User: What is the target, and where does the binder sit on it?

Expert: The target is a PE domain-containing protein from Pseudonocardia, possibly just one domain of it. The binder, a nanobody, starts out against a largely helical surface that mixes acidic and nonpolar side chains. Every structure and binding effect described here is a computed prediction, not a measurement.

User: These are the sequences, each numbered sequentially rather than by an antibody scheme.

Target: MSDNNGTTVTVTPMAERHEPYRAPEANISKVHDAICGSHYSVVFEAAHQASKFAIEANSSQVDTATRLGHLVDMTECLEIALTHVGQWKAAMSHRLHVEDERNSGSGF

Starting nanobody: EVQLVESGGGLVQAGGSLGLSCSASGLTLSDYSVGWYRQAPGKQREFVARIKPDGSTLYADTVKGRFTISRDNAKNTVYLQMNSLKPEDTAVYYCSSMVSPTDKYWGQGTLVTVSS

Predicted starting complex, target first:
């Protein structure tokens, strides 16, 4: 995050394929790799930020109300991470199903 | 562009009530947790209340029972109803929403002054 109050960053919660034309199968595979990278980036960053809020919540320099705020922020980061892990798992389950159908159809 | 705008601040006597609003543009507030924080002069910004997308709420102990956070999805607005106000509630009140791990948006704040 390079900017704070002057520039707003919009988070896309998941990678979706909204192509008006259909990419070849190789391009579909490239989209799946981008999906993995996108989910990885969010999960990794969310875990990193959650750890920073945990450190702030453990500070002896904050009062209880401020500490609660850090705990709320930490919880929000962890929930974001879990949502993206779930989406990532769903995408990989779908990829595995497609691979199994191709192998079963071909191996017949 | 995401913007959060607080309104409803003002001067009120102790024991009185005041309602704050947080309106958003560029962001659907019902998709994210939205919180109210406050900062009195010379003090750290402190948590007041939060509402999650599922409607569940959390309050700081210092405001529990007196303040109520709520949301109107049709107006894309989150509210903080403050009752039984005390001079200690005097602060600038901010609404906030964490859209990503690194992107927490804040409004510019609205001043609430509670006179004794």
């Amino acid at each position: 995050m390079s900017d704070n109050n002057g520039t707003t960053v919009t988070v896309t919660p998941m990678a979706e394929r909204h192509e008006p034309y259909r990419a070849p199968e190789a391009n579909i595979s490239k989209v799946h790799d981008a999906i993995c990278g996108s989910h990885y980036s969010v999960v990794f960053e969310a875990a990193h930020q959650a750890s920073k809020f945990a450190i702030e919540a453990n500070s002896s320099q904050v009062d209880t109300a401020t500490r609660l705020g850090h705990l709320v922020d930490m919880t929000e980061c962890l929930e974001i991470a879990l949502t993206h892990v779930g989406q990532w798992k769903a995408a990989m389950s779908h990829r595995l199903h497609v691979e199994d159908e191709r192998n079963s159809g071909s191996g017949f | 562009e995401v913007q959060l705008v607080e309104s409803g601040g003002g001067l009120v006597q102790a024991g009185g009530s005041l309602g704050l609003s947080c309106s958003a543009s560029g962001l659907t507030l019902s998709d994210y947790s939205v919180g109210w924080y406050r900062q009195a002069p010379g003090k750290q910004r402190e948590f007041v209340a939060r509402i999650k997308p599922d409607g569940s709420t959390l309050y700081a102990d210092t405001v529990k029972g007196r303040f109520t956070i709520s949301r109107d999805n049709a107006k894309n607005t989150v509210y903080l109803q403050m009752n039984s106000l005390k001079p200690e509630d005097t602060a600038v009140y901010y609404c906030s929403s964490m859209v990503s791990p690194t992107d927490k948006y804040w409004g510019q704040g609205t001043l609430v002054t509670v006179s004794s």

Each trial is compared with the baseline, the best design so far. What does binder Ser33 to Lys do?

Expert: Predicted affinity falls. Ser33, in CDR1, hydrogen-bonds to target Glu76, whereas the lysine variant has no reliable pose. Despite its complementary charge, lysine may be too long for this spot.

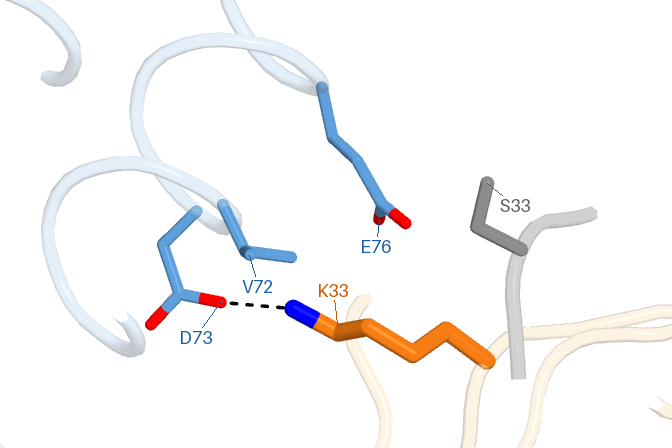
Ser33 to Lys near target Val72, Asp73 and Glu76, with the old side chain gray, the new one orange and target residues blue. In every panel, a dashed line is a polar contact in that particular model; the text goes by what most predictions agree on, which may be fewer bonds.

User: What about Pro101 to Phe with Tyr105 to Ser, both in CDR3?

Expert: The pair lowers predicted affinity, and the complex cannot be modelled confidently. Pro101 nestles against target Glu45, Ala46, Gln49 and Ile80, while Tyr105 has no stable contact. Losing the proline is the likelier cause, though this trial cannot separate the two.

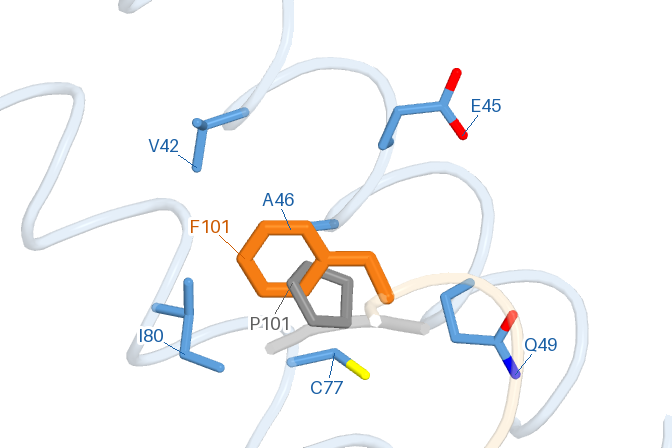
Pro101 to Phe, with target Glu45, Ala46, Gln49 and Ile80.

User: And Leu58 to Ser, in CDR2?

Expert: Predicted affinity drops. Leu58 only grazes target Val72, yet with serine the pose becomes uncertain. So light a contact does not explain the loss.

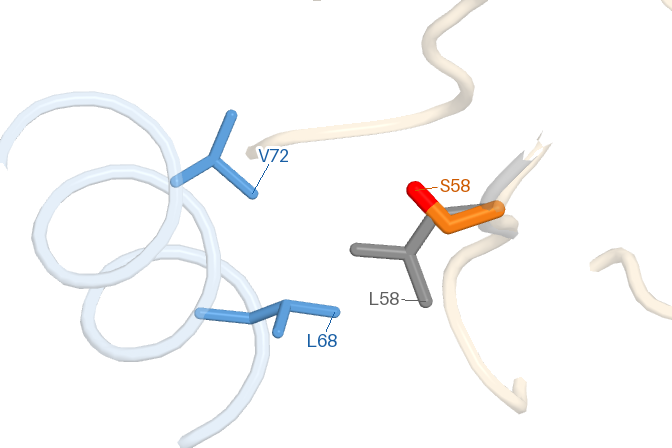
Leu58 to Ser, laid onto the baseline pose, with target Leu68 and Val72.

User: How does Pro101 to Arg with Tyr105 to Phe fare?

Expert: It falls below the baseline in predicted affinity, with no dependable pose. Arginine could in principle pair with target Glu45, but it replaces a compact, rigid ring with a long, flexible chain. That probably matters more than the hydroxyl lost at 105.

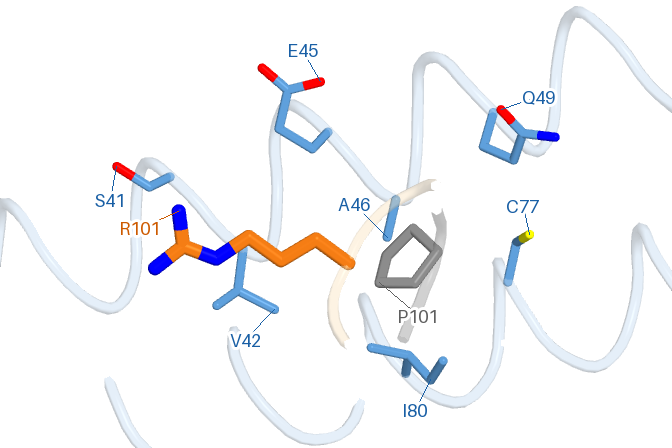
Pro101 to Arg, with target Glu45, Ala46, Gln49 and Ile80.

User: What happens with Tyr105 to Gln alone?

Expert: Predicted affinity is about unchanged. The pose shifts, but neither side chain holds a lasting target contact. This tolerance points further toward position 101 in the paired losses. The starting design remains the baseline.

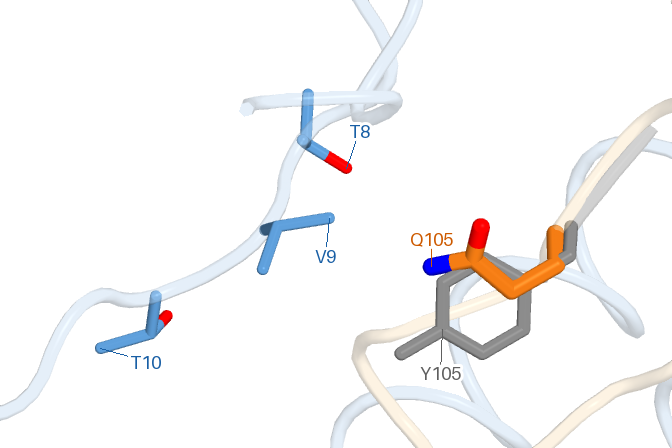
Tyr105 to Gln, with target Thr8, Val9 and Thr10.

User: What about Tyr32 to Leu in CDR1 with Thr102 to Trp in CDR3?

Expert: Predicted affinity holds level, so neither is kept. Position 32 makes no steady contact either way. Thr102 rests against target Gln49, while tryptophan lies against Val42 and Glu45 in a shifted pose where binder Pro101 also leaves Gln49. The new packing may simply offset the old.

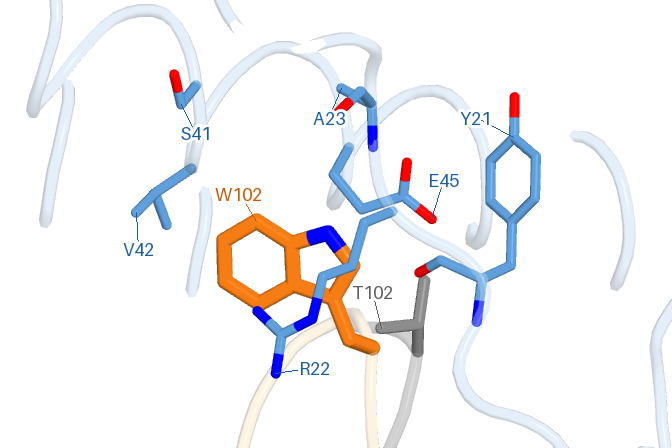
Thr102 to Trp, with the old binder laid onto the new pose, near target Val42 and Glu45.

User: And Arg50 to Lys with Lys52 to Phe, in CDR2?

Expert: Here predicted affinity falls. Arg50 forms a salt bridge with target Glu76, and Lys52 with Glu79; the variant has no trustworthy pose. Phenylalanine removes a positive charge and lysine shortens the reach at 50, so either could be responsible.

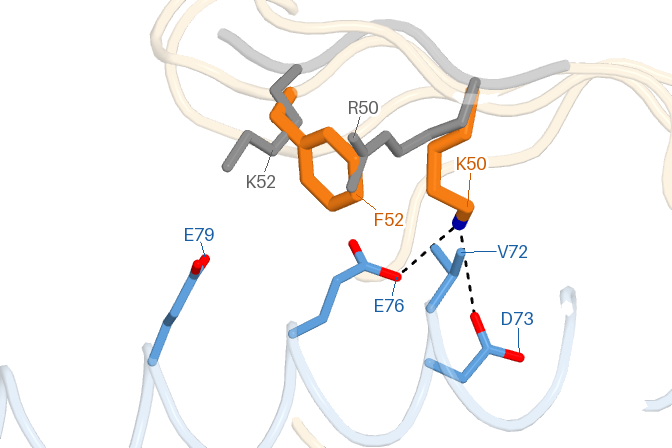
Arg50 to Lys and Lys52 to Phe, with target Glu76 and Glu79.

User: What does Ser33 to Ala do?

Expert: It leaves predicted affinity much the same and is not adopted. The pose moves, and alanine touches target Glu76 without serine's hydrogen bond. Set beside the lysine result, this suggests that small size matters more than the hydroxyl.

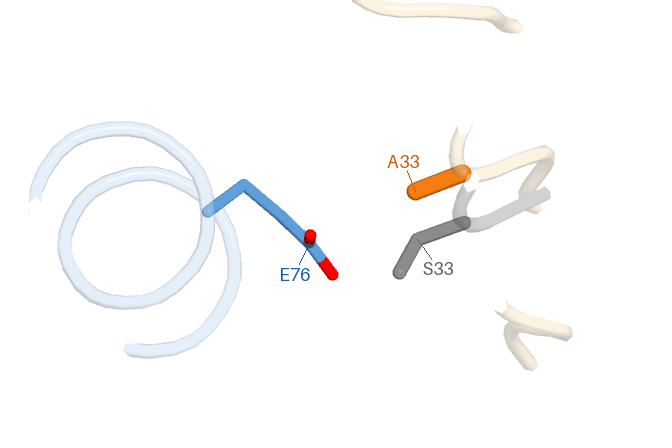
Ser33 to Ala, with target Glu76.

User: And Pro101 to Gly?

Expert: Predicted affinity declines, and no convincing pose emerges. Glycine removes the ring that meets target Glu45, Ala46, Gln49 and Ile80, and it frees the backbone. This substitution isolates the proline, which likely supplies both a close fit and loop rigidity.

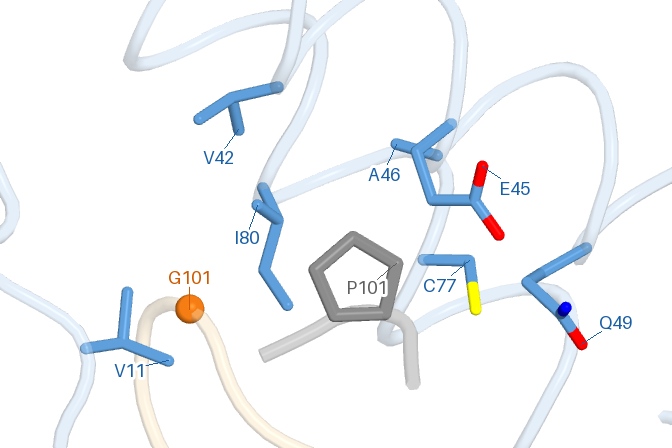
Pro101 to Gly, laid onto the baseline pose, with target Glu45, Ala46, Gln49 and Ile80.

User: What about Met98 to Arg with Asp103 to Ile, both in CDR3?

Expert: Predicted affinity rises sharply, and this becomes the baseline. Met98 lies against target Phe53, Asp73, Glu76 and Cys77. Arginine keeps the packing with Phe53, Glu76 and Cys77, reaches Ile80, and forms salt bridges with Asp73 and Glu76. Its hydrocarbon stem and charged tip seem suited to this mixed patch. Asp103 has no steady partner, whereas isoleucine brushes target Glu16 and Arg17 and removes a negative charge near an acidic surface.

The pose also shifts. Binder Lys104 gains a salt bridge to Glu76, Thr102 meets His18 and Lys52 leans on Glu79, while framework residues Tyr37, Gln44 and Arg45 lose hydrogen bonds. This trial alone cannot divide the credit.

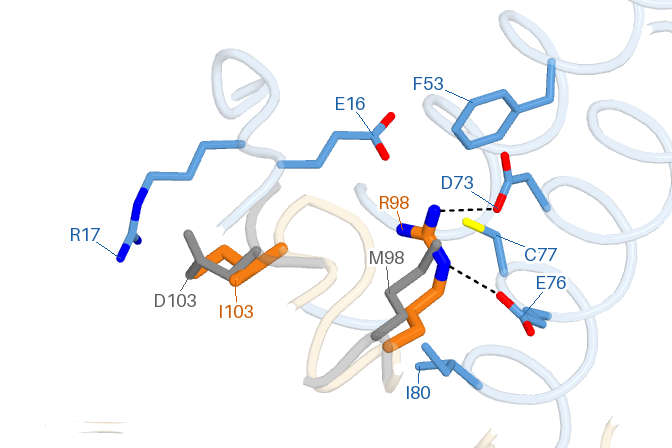
Met98 to Arg and Asp103 to Ile, with the old binder laid onto the new pose, near target Glu16, Arg17, Phe53, Asp73 and Glu76.

User: How does Leu58 to Glu fare?

Expert: It raises predicted affinity and is carried into the baseline. Leucine's faint touch on target Val72 disappears, and glutamate finds no steady partner. Elsewhere, binder Gln44 meets target Asp63, Arg45 forms a salt bridge with Glu16 and Trp106 settles against Glu16, while Lys52 loses its packing against Glu79. The effect looks indirect: local contacts do not explain why glutamate helps here when serine hurts the starting design.

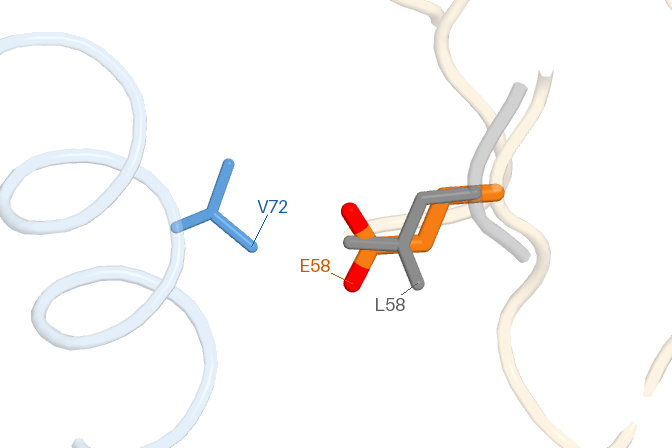
Leu58 to Glu, with target Val72.

User: What about Arg98 to Lys with Tyr105 to Leu?

Expert: Predicted affinity goes down. Lysine keeps only a contact with target Glu76, losing arginine's salt bridges and other packing. Leucine gives up the contact Tyr105 now has with target Ala15. The pose shifts, and binder Gln44, Arg45 and Pro101 lose contacts too. Positive charge alone may not suffice at 98, though both substitutions could contribute.

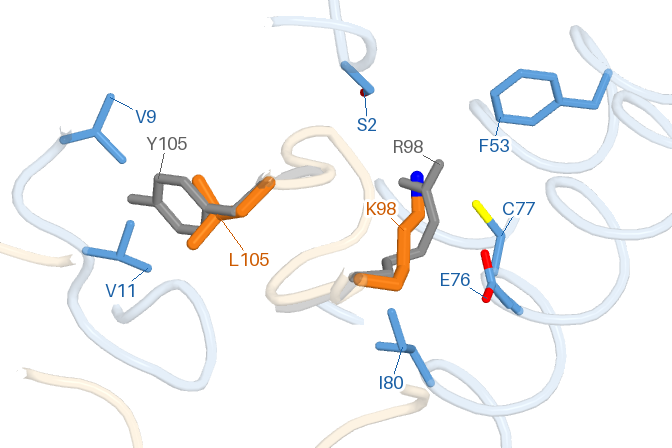
Arg98 to Lys and Tyr105 to Leu, with the old binder laid onto the new pose, near target Phe53, Glu76, Cys77 and Ile80.

User: And Tyr105 to Asn?

Expert: There is no real change in predicted affinity, so the baseline stays. The contact with target Ala15 goes, and in the shifted pose binder Arg45 releases Glu16 and Thr102 releases His18. These contacts appear dispensable, which casts more suspicion on the lysine in the previous trial.

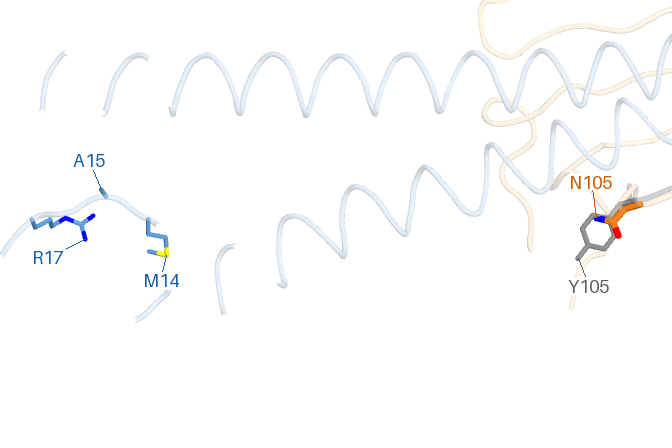
Tyr105 to Asn, with target Met14, Ala15 and Arg17.

User: What does Lys52 to Tyr do?

Expert: Predicted affinity falls steeply, and the variant cannot be placed with confidence. Lys52 forms a salt bridge with target Glu79 that a neutral aromatic ring cannot reproduce. This fits the earlier loss involving phenylalanine at 52.

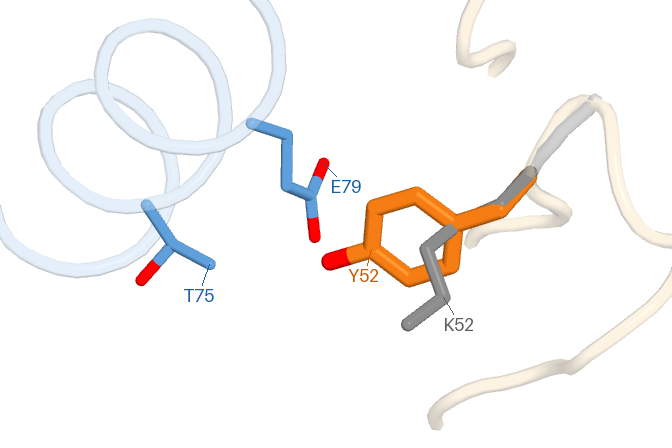
Lys52 to Tyr, laid onto the baseline pose, with target Thr75 and Glu79.

User: How about Pro101 to Leu with Lys104 to Arg?

Expert: The result is a large fall in predicted affinity. Arg104 keeps lysine's salt bridges to target Asp73 and Glu76 and its backbone hydrogen bond to Glu16. Leu101 keeps most of proline's neighbors, trading Gln49 for Cys77. Binder Arg50 gains a bridge to Glu76, but Arg98 loses Phe53 and Cys77, and Arg45 loses Glu16. Leucine may disturb the seating of Arg98, although the substitution at 104 cannot be cleared.

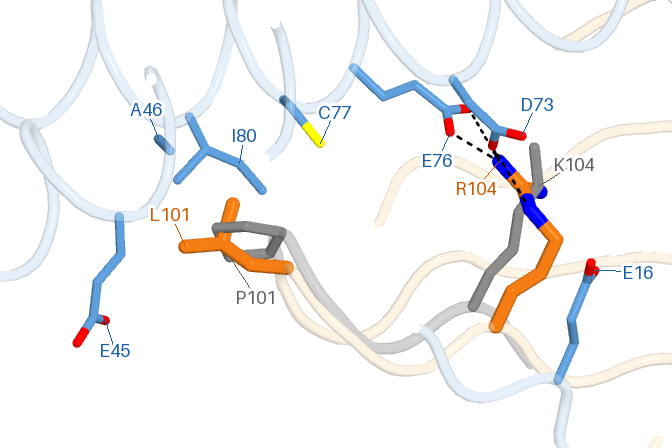
Pro101 to Leu and Lys104 to Arg, with target Glu45, Ala46, Asp73, Glu76 and Cys77.

User: And Ser33 to Ile with Ile103 to Val?

Expert: Predicted affinity drops a long way. Ile33 still touches target Glu76 but cannot hydrogen-bond to it. Val103 rests against target Arg17, which isoleucine only skims, and binder Tyr105 gains a hydrogen bond there, while Pro101 and Thr102 leave Gln49. Since alanine is tolerated at 33 in the starting design, bulk beside Glu76 is a plausible cause, though it is not isolated.

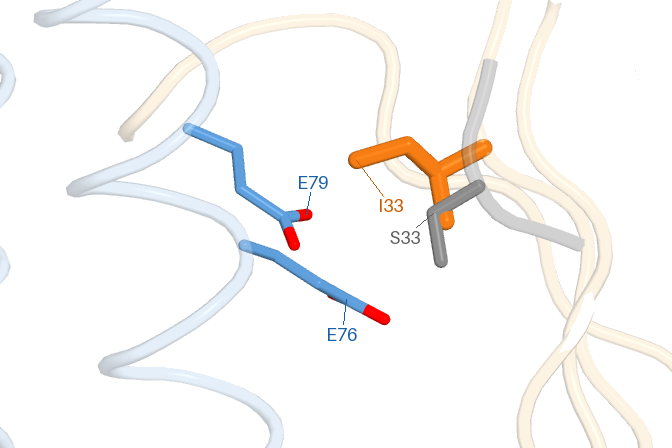
Ser33 to Ile, with target Glu76 and Glu79.

User: What happens with Arg50 to Tyr?

Expert: Predicted affinity falls. In this baseline Arg50 pairs with target Glu79, and tyrosine exchanges that salt bridge for packing against Val72. Binder Ser33 also loses its hold on Glu76. Added contacts from Lys52 to Glu79 and Thr102 to Pro20 apparently do not compensate.

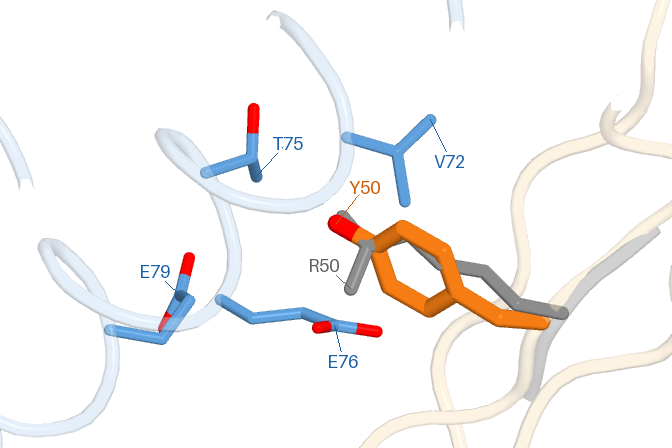
Arg50 to Tyr, with target Val72, Glu76 and Glu79.

User: What about Lys52 to Arg with Ser100 to Met?

Expert: Predicted affinity stays about level, and the baseline is retained. Arginine preserves the salt bridge to target Glu79, and methionine, like serine in this CDR3 position, only brushes Ile80. Binder Pro101 and Thr102 lose Gln49 at no evident cost. Position 52 seems to accept either positive side chain.

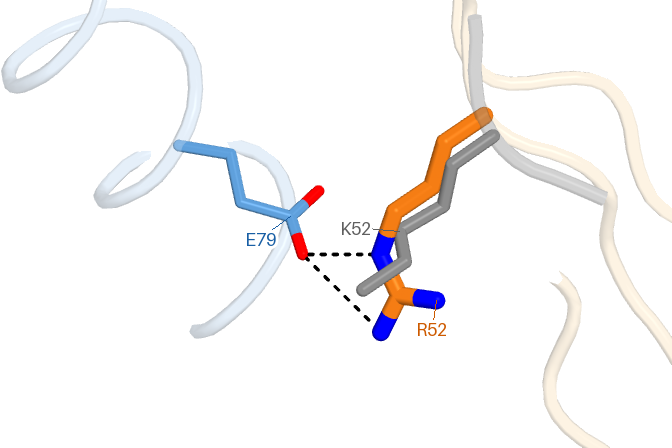
Lys52 to Arg, with target Glu79.

User: And Arg98 to Met?

Expert: Predicted affinity falls heavily. Methionine lies against target Asp73, Glu76, Cys77 and Ile80, but the salt bridges and the Phe53 contact are gone. Binder Arg50 picks up Glu76 without making good the loss. With Ile103 still present, this reversal shows that Arg98 is a major contributor in the predictions.

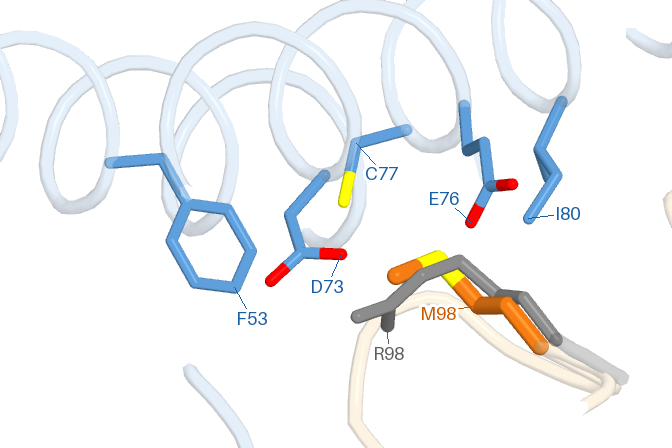
Arg98 to Met, with target Phe53, Asp73, Glu76, Cys77 and Ile80.

User: Which design is best overall?

Expert: The one carrying Leu58 to Glu, Met98 to Arg and Asp103 to Ile. Its predicted affinity is far above the start, and its interface is modelled with confidence.

Final nanobody: EVQLVESGGGLVQAGGSLGLSCSASGLTLSDYSVGWYRQAPGKQREFVARIKPDGSTEYADTVKGRFTISRDNAKNTVYLQMNSLKPEDTAVYYCSSRVSPTIKYWGQGTLVTVSS

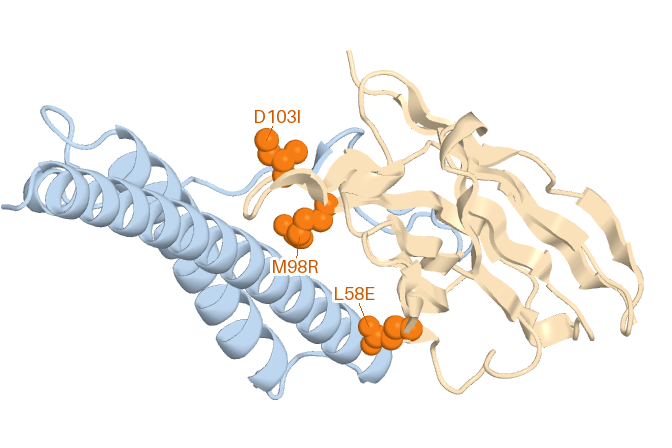
The whole final complex, with the target pale blue, the binder pale orange and side chains that differ from the start as orange spheres.

User: What does this target want from a binder?

Expert: The predictions favor positive side chains facing target Asp73, Glu76 and Glu79. That means arginine at binder position 98, where it both bridges and packs, arginine at 50, and lysine or arginine at 52, with Lys104 adding salt bridges. They also favor proline at 101, against target Ala46 and Ile80, and a small residue at 33. Glu58 helps for unclear reasons, Ile103's own contribution is unresolved, and 105 is tolerant.

In the final model, binder Phe47 covers target Leu68 and Val72, while Thr102, Lys104 and Trp106 make backbone hydrogen bonds along the target's Met14 to His18 stretch. The predictions argue against aromatic residues at 50 or 52, bulk at 33, and replacing Arg98 or Pro101.